The target is an FCD domain protein from Mycobacterium.

Target sequence: MILEYEGVTVKDVYDARVTLEVPMVEQLAKDRNPKVIAELEQIVERESQLNPGSDAVDQLTDFHAAIARLSGNSTLQIVSDMLHHIIEKANRSLQPTKGTRAEQAVRRSAKTHRMVLDMIKDGDAEQAGELWKRHLQKAEEFVLTGAELSTVVDLLE

Starting minibinder sequence: KSFEDMSPEELYEVFIRALAFMIKILSKNSNDVDSSISNLTEEDLEGMSFEELLELFKEFAKYYGNDSFVKFLKVLLKFIYKRMN

Predicted structure:
């Protein structure tokens, strides 16, 4: 199934995620709240123990959801979650649920989440935001490898 | 919580806040935005009817063209409308 509605593409969805999420990551690094960092650490540690393949991709959304929730803007976190959910549905229909490609994607995402958290802990706001942006761009490339570029996204289920 | 599981009222509130955020962000990057649009707040938007919001969004989109976030908000608003009817 290719997501398609009113000219919205996978590229459009990922560009929207960058617009929303990079400032959230930057703010977390500026705040460096110990309680927030402790919660993120628990999430990243759980991710390091995931078995790639089956439902691991869904479980990697915990870090994403935590960024928006812990940055203090729950409304924009909901928007970001919607964008991520749309991409996940498209990705699930276009790629194998198992295999080397899926395993590599899970490992890369978990590693990147650890690196972003380390930058947040160090207060490296600009670097954390830039790494998160590149992470989203690579996730876009992963989805688009199995789909047509400029594919229209269908939001109606 | 998935947007597919959200009530129309929850989605409407998300749309209003996202639109206010978009107006703020994009108005900082453009000198041509009408001040009557750039000064809109969440409170102002909450007071508008669905038809007024759709017309505002069409006017806003003229200034920003194919901005990906604006395109997403347009789709979200239409999705909310379909679920309310």
């Amino acid at each position: 199934m290719i997501l398609e509605y009113e000219g919205v593409t996978v590229k459009d969805v990922y560009d929207a995620r960058v617009t929303l999420e990079v400032p959230m990551v930057e703010q977390l690094a500026k705040d460096r709240n110990p309680k927030v960092i402790a919660e993120l650490e628990q999430i990243v540690e759980r991710e390091s123990q995931l078995n790639p393949g089956s439902d691991a991709v869904d479980q990697l959304t915990d870090f994403h959801a935590a960024i928006a929730r812990l940055s203090g803007n729950s409304t924009l976190q909901i928007v970001s979650d919607m964008l991520h959910h749309i991409i996940e549905k498209a990705n699930r229909s276009l790629q194998p649920t198992k295999g080397t490609r899926a395993e590599q994607a899970v490992r890369r995402s978990a590693k990147t989440h650890r690196m972003v958290l380390d930058m947040i802990k160090d207060g490296d706001a600009e670097q954390a935001g830039e790494l998160w942006k590149r992470h989203l761009q690579k996730a876009e490339e992963f989805v688009l490898t199995g789909a047509e570029l400029s594919t229209v996204v269908d939001l109606l289920e | 919580k998935s947007f597919e599981d959200m009530s129309p009222e929850e989605l409407y509130e998300v749309f209003i806040r996202a639109l206010a955020f978009m107006i703020k962000i994009l108005s900082k990057n453009s000198n041509d935005v009408d001040s009557s649009i750039s000064n809109l707040t969440e409170e102002d938007l909450e007071g508008m009817s669905f038809e007024e919001l759709l017309e505002l969004f069409k006017e806003f989109a003229k200034y920003y063209g194919n901005d990906s976030f604006v395109k997403f908000l347009k789709v979200l608003l239409k999705f909310i409308y379909k679920r309310m009817n």

All structures and effects described here came from computational prediction and may not reflect real binding.

## Variant 1: Phe3Ala

Binder Phe3, in the loop at the start of the chain, lay against target Met82 and His85. Variant Phe3Ala gave a loss of predicted affinity. The complex could not be modelled with confidence, so no new contacts could be read. A methyl group probably could not cover the surface that the ring had covered. The starting design remained the current lead.

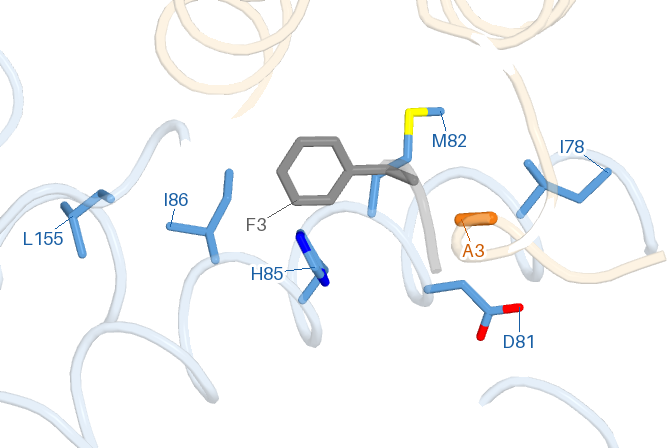
Phe3Ala near target Met82 and His85, with the old side chain in gray, the new one in orange and target residues in blue. The close-ups each come from a single predicted structure, whose polar contacts are dashed; only those that persist from model to model count as bonds in the text.

## Variant 2: Glu4Asp, Glu13Arg, Phe69Ala

Binder Glu4, in the same loop, made a hydrogen bond to target His85 and a salt bridge with target Lys89. Binder Glu13, in helix 1, had no lasting contact, and Phe69, in helix 5, rested on target Ala16 and Val79. Together, the mutations left the modelled hold on the target looser than the current lead's. No reliable arrangement emerged. A shorter acid and a lost ring were both plausible causes, but their effects could not be separated.

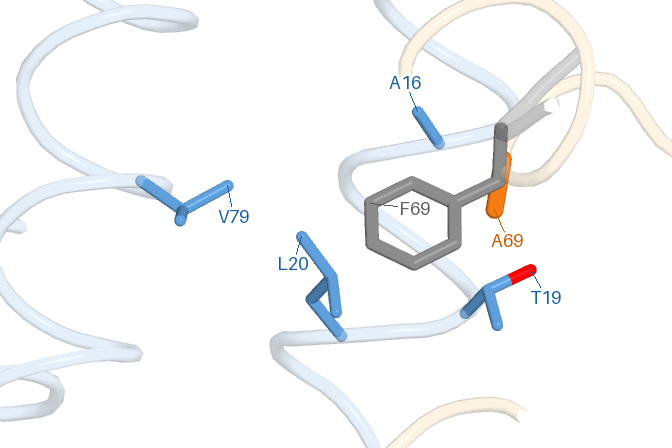
Phe69Ala beside target Ala16, Thr19, Leu20 and Val79.

## Variant 3: Phe3Leu, Phe69Tyr

These mutations changed the binder rings lying on target Met82 and His85 (Phe3) and on target Ala16 and Val79 (Phe69). In their presence, predicted binding appeared diminished, and the binder's placement was uncertain. Leucine lacks a flat aromatic face, and tyrosine brings a hydroxyl to a nonpolar patch; either might have mattered.

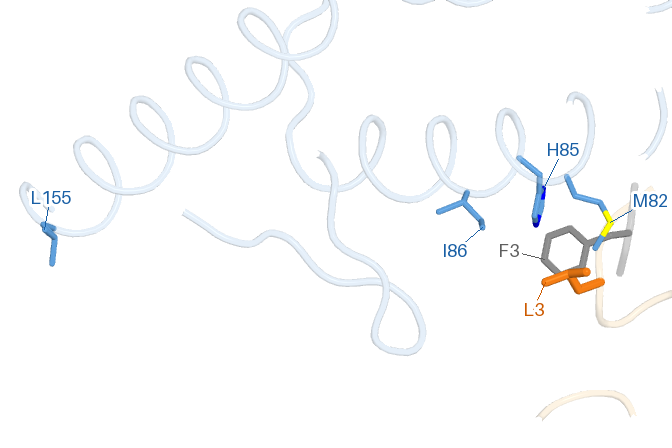
Phe3Leu near target Met82, His85, Ile86 and Leu155.

## Variant 4: Leu76Gln

Binder Leu76, in helix 5, touched target Met82. For Leu76Gln, the computed call was much better, and the variant became the current lead.

Gln76 formed a hydrogen bond to the backbone of target Glu4, and the binder shifted. Binder Phe3 gained contact with target Leu3 and Asp81, and binder Phe15 now met target Met82. The hydrogen bonds from binder Glu4 to target His85 and from binder Arg17 to target Thr75 were lost, as was the contact of binder Phe72 with target Val79. An amide can pair with exposed backbone where leucine cannot, and this probably favored the new seating.

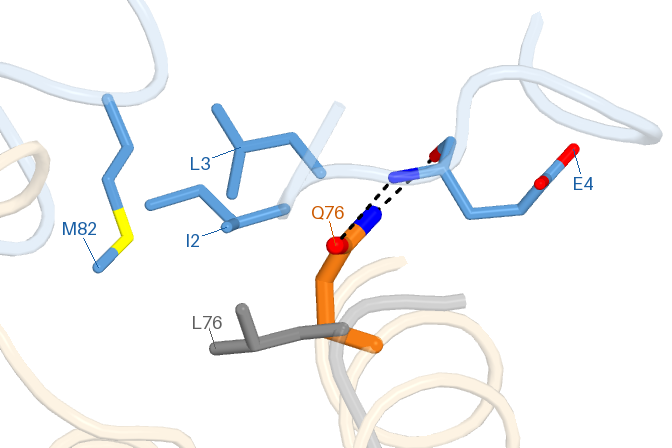
Leu76Gln with target Ile2, Leu3, Glu4 and Met82.

## Variant 5: Val14Gln

Binder Val14, in helix 1, sat against target Ile78. When Val14Gln was introduced, the prediction was much looser binding. No dependable model of the complex resulted. Here glutamine faced a hydrocarbon side chain, which presumably offered its amide nothing in return for the water it would shed.

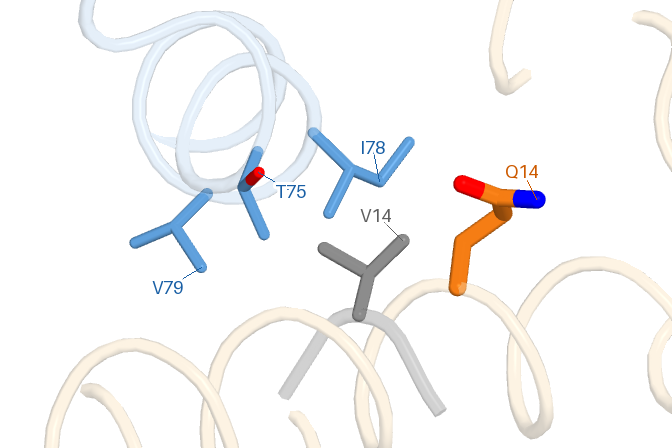
Val14Gln beside target Thr75, Ile78 and Val79.

## Variant 6: Asn39Lys

Binder Asn39, in helix 2, had no persistent contact with the target. Variant Asn39Lys came out about level with the current lead in predicted affinity. Lys39 also stayed clear of the target, which likely explained why the added charge mattered so little. The mutation was not kept.

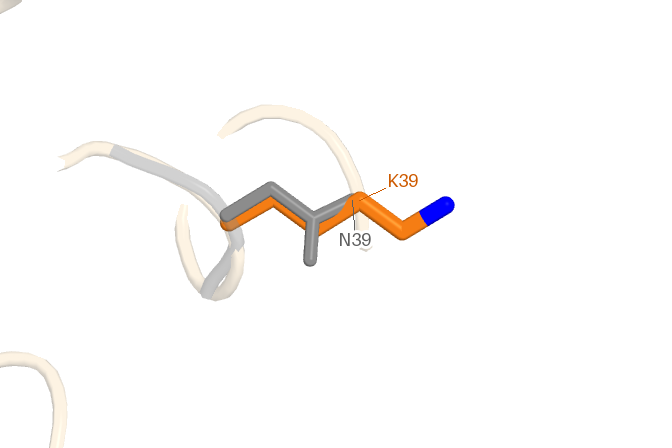
Asn39Lys, with no target residue close enough to be drawn.

## Variant 7: Arg17Tyr, Arg83Leu

Binder Arg17, in helix 1, leaned on target Thr75, while Arg83, in helix 5, hydrogen-bonded to the backbone of target Met1. The pair left the expected grip far looser than the current lead's, with no trustworthy pose. Leucine's side chain cannot donate a hydrogen bond, and tyrosine is more rigid than arginine, but neither mutation was tested alone.

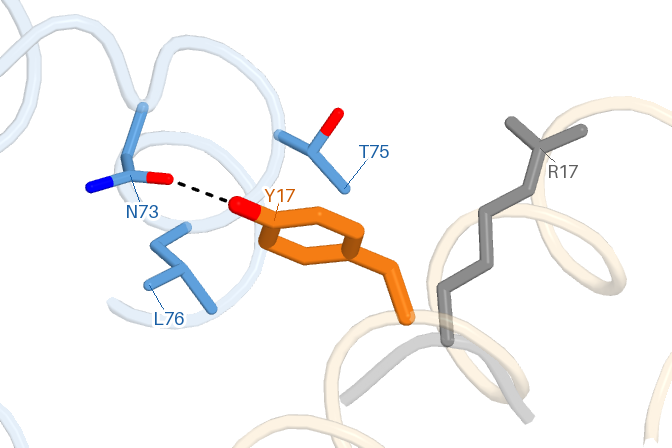
Arg17Tyr near target Asn73, Thr75 and Leu76.

## Variant 8: Ala18Val

Binder Ala18, in helix 1, only grazed target Thr75 and Val79. With Ala18Val present, modelled binding appeared greatly diminished. The binder had no well-defined position. A light contact need not mean spare room: the branched valine may have crowded the interface, and it also suits a helix less well than alanine.

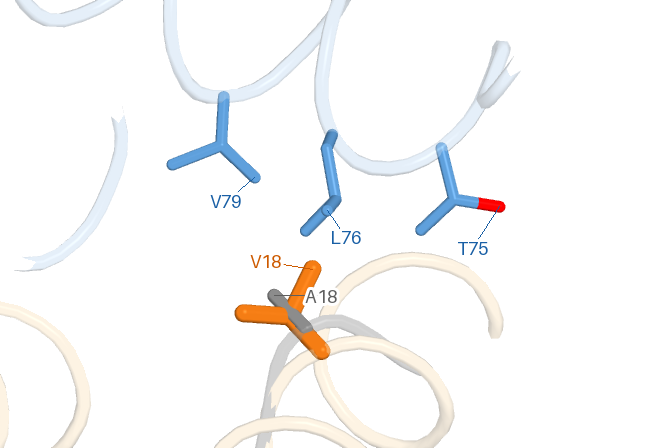
Ala18Val facing target Thr75, Leu76 and Val79.

## Variant 9: Phe3Pro

In the current lead, binder Phe3 nestled among target Leu3, Asp81, Met82 and His85. The predicted verdict on Phe3Pro was much worse, and the complex was poorly defined. As with alanine, the likely cost was the loss of a broad ring, and proline may also have constrained the loop.

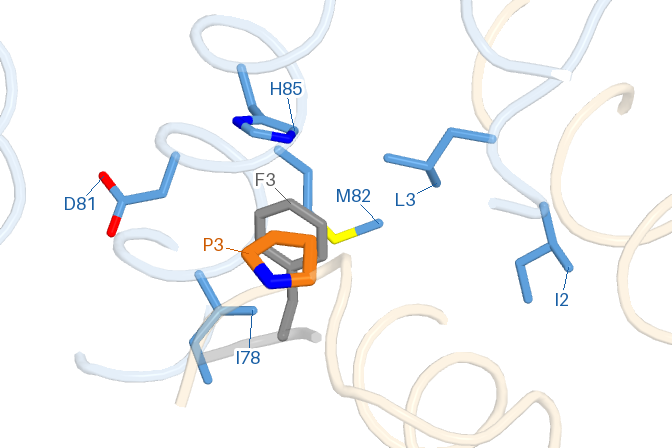
Phe3Pro among target Leu3, Asp81, Met82 and His85.

## Variant 10: Val14Leu, Phe69Ile

Binder Val14 touched target Ile78, and binder Phe69 now spanned target Ala16, Thr19, Leu20 and Val79. Introducing both mutations led to far looser computed binding. No convincing pose was found. Both positions stayed hydrophobic, suggesting that size and shape mattered at one or both.

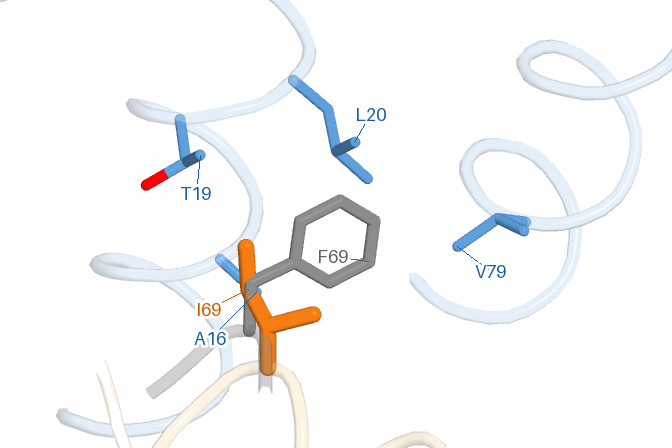
Phe69Ile beside target Ala16, Thr19, Leu20 and Val79.

## Variant 11: Lys1Phe, Leu11Ala

Binder Lys1, at the tip of the chain, brushed target Ile78, and binder Leu11 in helix 1 brushed target Ile2 and Met82. This variant showed a large loss of predicted affinity and could not be placed reliably. Such faint contacts did not explain the result, though Leu11 might have supported the binder's own fold.

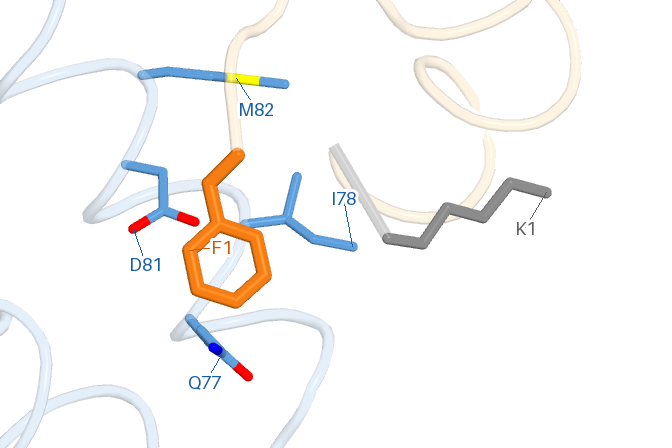
Lys1Phe, laid onto the earlier design's pose, near target Gln77, Ile78, Asp81 and Met82.

## Variant 12: Ala18Tyr, Ser68His, Gln76Ile

Binder Ala18 lay lightly against target Thr75 and Val79. In binder helix 5, Ser68 hydrogen-bonded to target Asp12 and Asp15, and Gln76 to the backbone of target Glu4. The mutations left the predicted hold much weaker than the current lead's, and the pose was unresolved. Two small residues had become bulky and the amide at position 76 was gone, so any of the three could have been responsible.

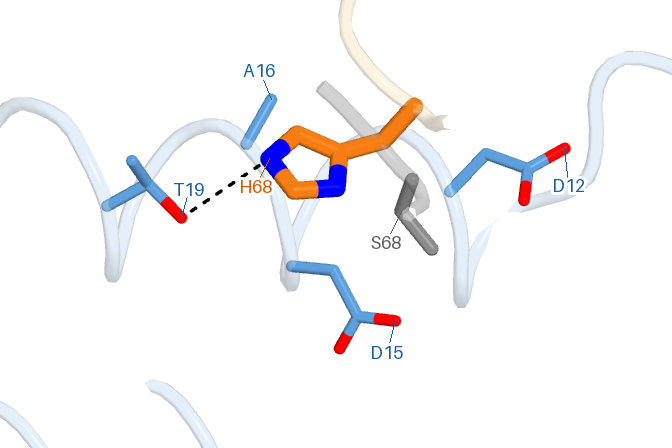
Ser68His near target Asp12, Asp15, Ala16 and Thr19.

## Variant 13: Phe3Lys, Phe21Leu, Phe79Tyr

Binder Phe3 occupied its site around target Met82 and His85. Binder Phe21, in helix 1, covered target Leu20 and Leu76, and Phe79, in helix 5, lay along target Met1 to Glu4. With all three replaced, computed binding appeared sharply reduced. No secure pose remained. Losing the ring at position 3 fitted the earlier results, although the other mutations may have contributed.

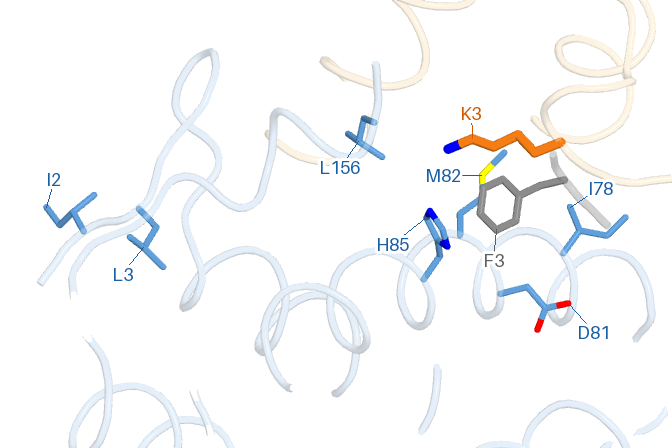
Phe3Lys among target Leu3, Asp81, Met82, His85 and Leu156.

## Variant 14: Lys1Leu, Phe69Trp, Val75Ile

Binder Lys1 skimmed target Ile78, and binder Phe69 covered target Ala16, Thr19, Leu20 and Val79. Binder Val75, in helix 5, met target Glu4 and Val8. The modelled call for this combination was far worse, with no credible arrangement of the two proteins. Larger side chains at 69 and 75 may have overfilled the interface, but the cause was not isolated.

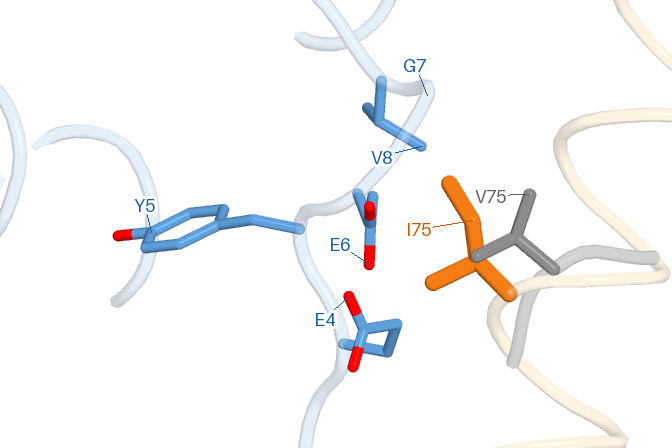
Val75Ile, laid onto the earlier design's pose, beside target Glu4, Tyr5, Glu6, Gly7 and Val8.

## Variant 15: Phe21Trp, Asn29Lys

Binder Phe21 rested on target Leu20 and Leu76, while Asn29, further along binder helix 1, had no stable contact. When these mutations were introduced, tighter binding was predicted, and both were carried forward in the current lead.

Trp21 kept both leucine contacts and also reached target Pro23, whereas Lys29 stayed off the target. The larger ring plausibly buried more nonpolar surface, though an indirect contribution from Lys29 could not be excluded.

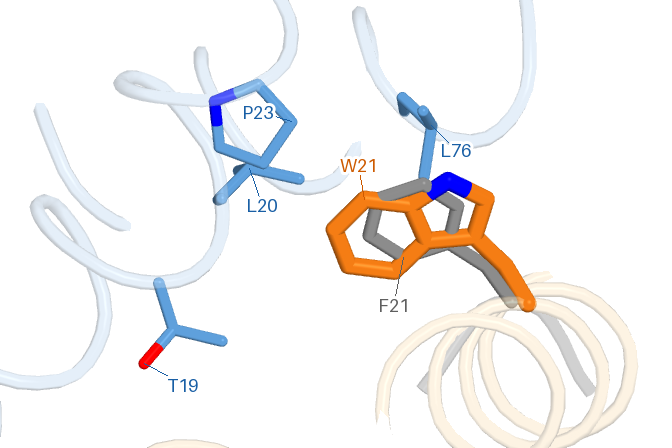
Phe21Trp with target Thr19, Leu20, Pro23 and Leu76.

## Variant 16: Val14Gln

In the updated lead, binder Val14 still lay against target Ile78. Variant Val14Gln brought a steep fall in predicted affinity and again could not be positioned confidently. The same result in two backgrounds strengthened the inference that a polar side chain fitted poorly against this isoleucine.

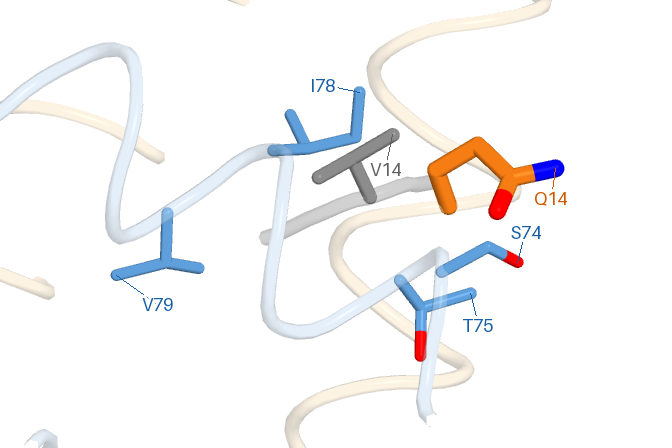
Val14Gln near target Ser74, Thr75, Ile78 and Val79.

## Variant 17: Glu4Lys, Phe72Val, Phe79Ile

Binder Glu4 now only just reached target His85. In binder helix 5, Phe72 pressed on target Leu83 and Ile86, and Phe79 no longer had a consistent contact. The mutations left the predicted hold tighter than the current lead's, and all three were kept.

Lys4 remained marginal at target His85, and Val72 lightly touched target Val8, Asp12, Ala16, Leu83 and Leu155. Ile79 settled against target Leu155 and Glu157. The binder shifted: its Lys71 gained contact with target Val8, and its Val75 and Gln76 with target Leu155, while its Phe69 left target Leu20. Smaller side chains may have let helix 5 sit closer to the target's terminal loops, but no single mutation could be credited.

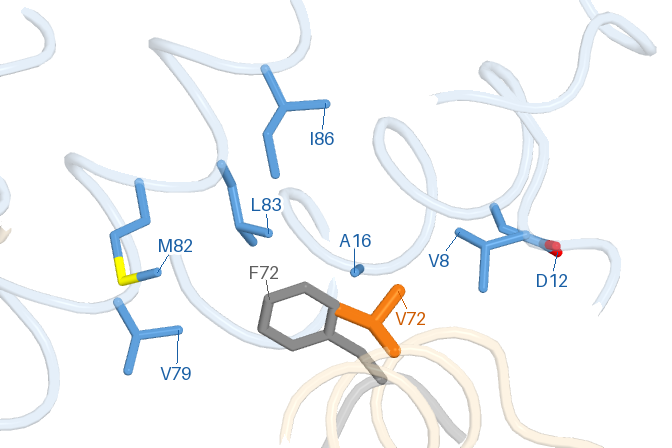
Phe72Val among target Val8, Asp12, Ala16, Leu83 and Ile86.

## The final design

Variant 17 was the best overall, with a confidently modelled interface and far better predicted binding than the start. It carried Glu4Lys, Phe21Trp, Asn29Lys, Phe72Val, Leu76Gln and Phe79Ile.

Final sequence: KSFKDMSPEELYEVFIRALAWMIKILSKKSNDVDSSISNLTEEDLEGMSFEELLELFKEFAKYYGNDSFVKVLKVQLKIIYKRMN

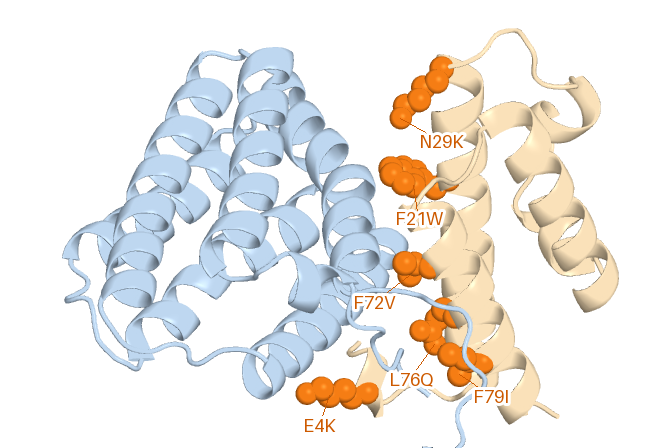
The final complex, with the target in pale blue, the binder in pale orange and side chains that differ from the start as orange spheres.

## What the predictions favored

The predictions favored hydrophobic side chains of matching shape against the target's helices. Binder Phe3 lay on target Asp81, Met82 and His85, binder Met6 and Val14 on target Ile78, and binder Phe15 on target Val79 and Met82. Binder Trp21 covered target Leu20, Pro23 and Leu76, and binder Phe69 covered target Ala16, Thr19 and Val79. Every variant that replaced Phe69 fared worse, though always with other mutations present.

Along binder helix 5, the favored design mixed polar groups with compact hydrophobic ones. Binder Ser68 and Lys71 paired with target Asp12, and binder Lys78 with target Glu6. Binder Val75 and Ile79 rested on target Leu155, with a small valine nearby at binder position 72. Binder Gln76 and Arg83 hydrogen-bonded to the backbone of target Leu156 and Glu157, respectively. Gln76 gave the clearest single gain, and since its partner changed along the way, the useful feature was probably a polar group able to reach exposed backbone.

On the binder, the predictions argued most directly against removing the ring at position 3, placing a polar residue such as glutamine at 14, and enlarging Ala18.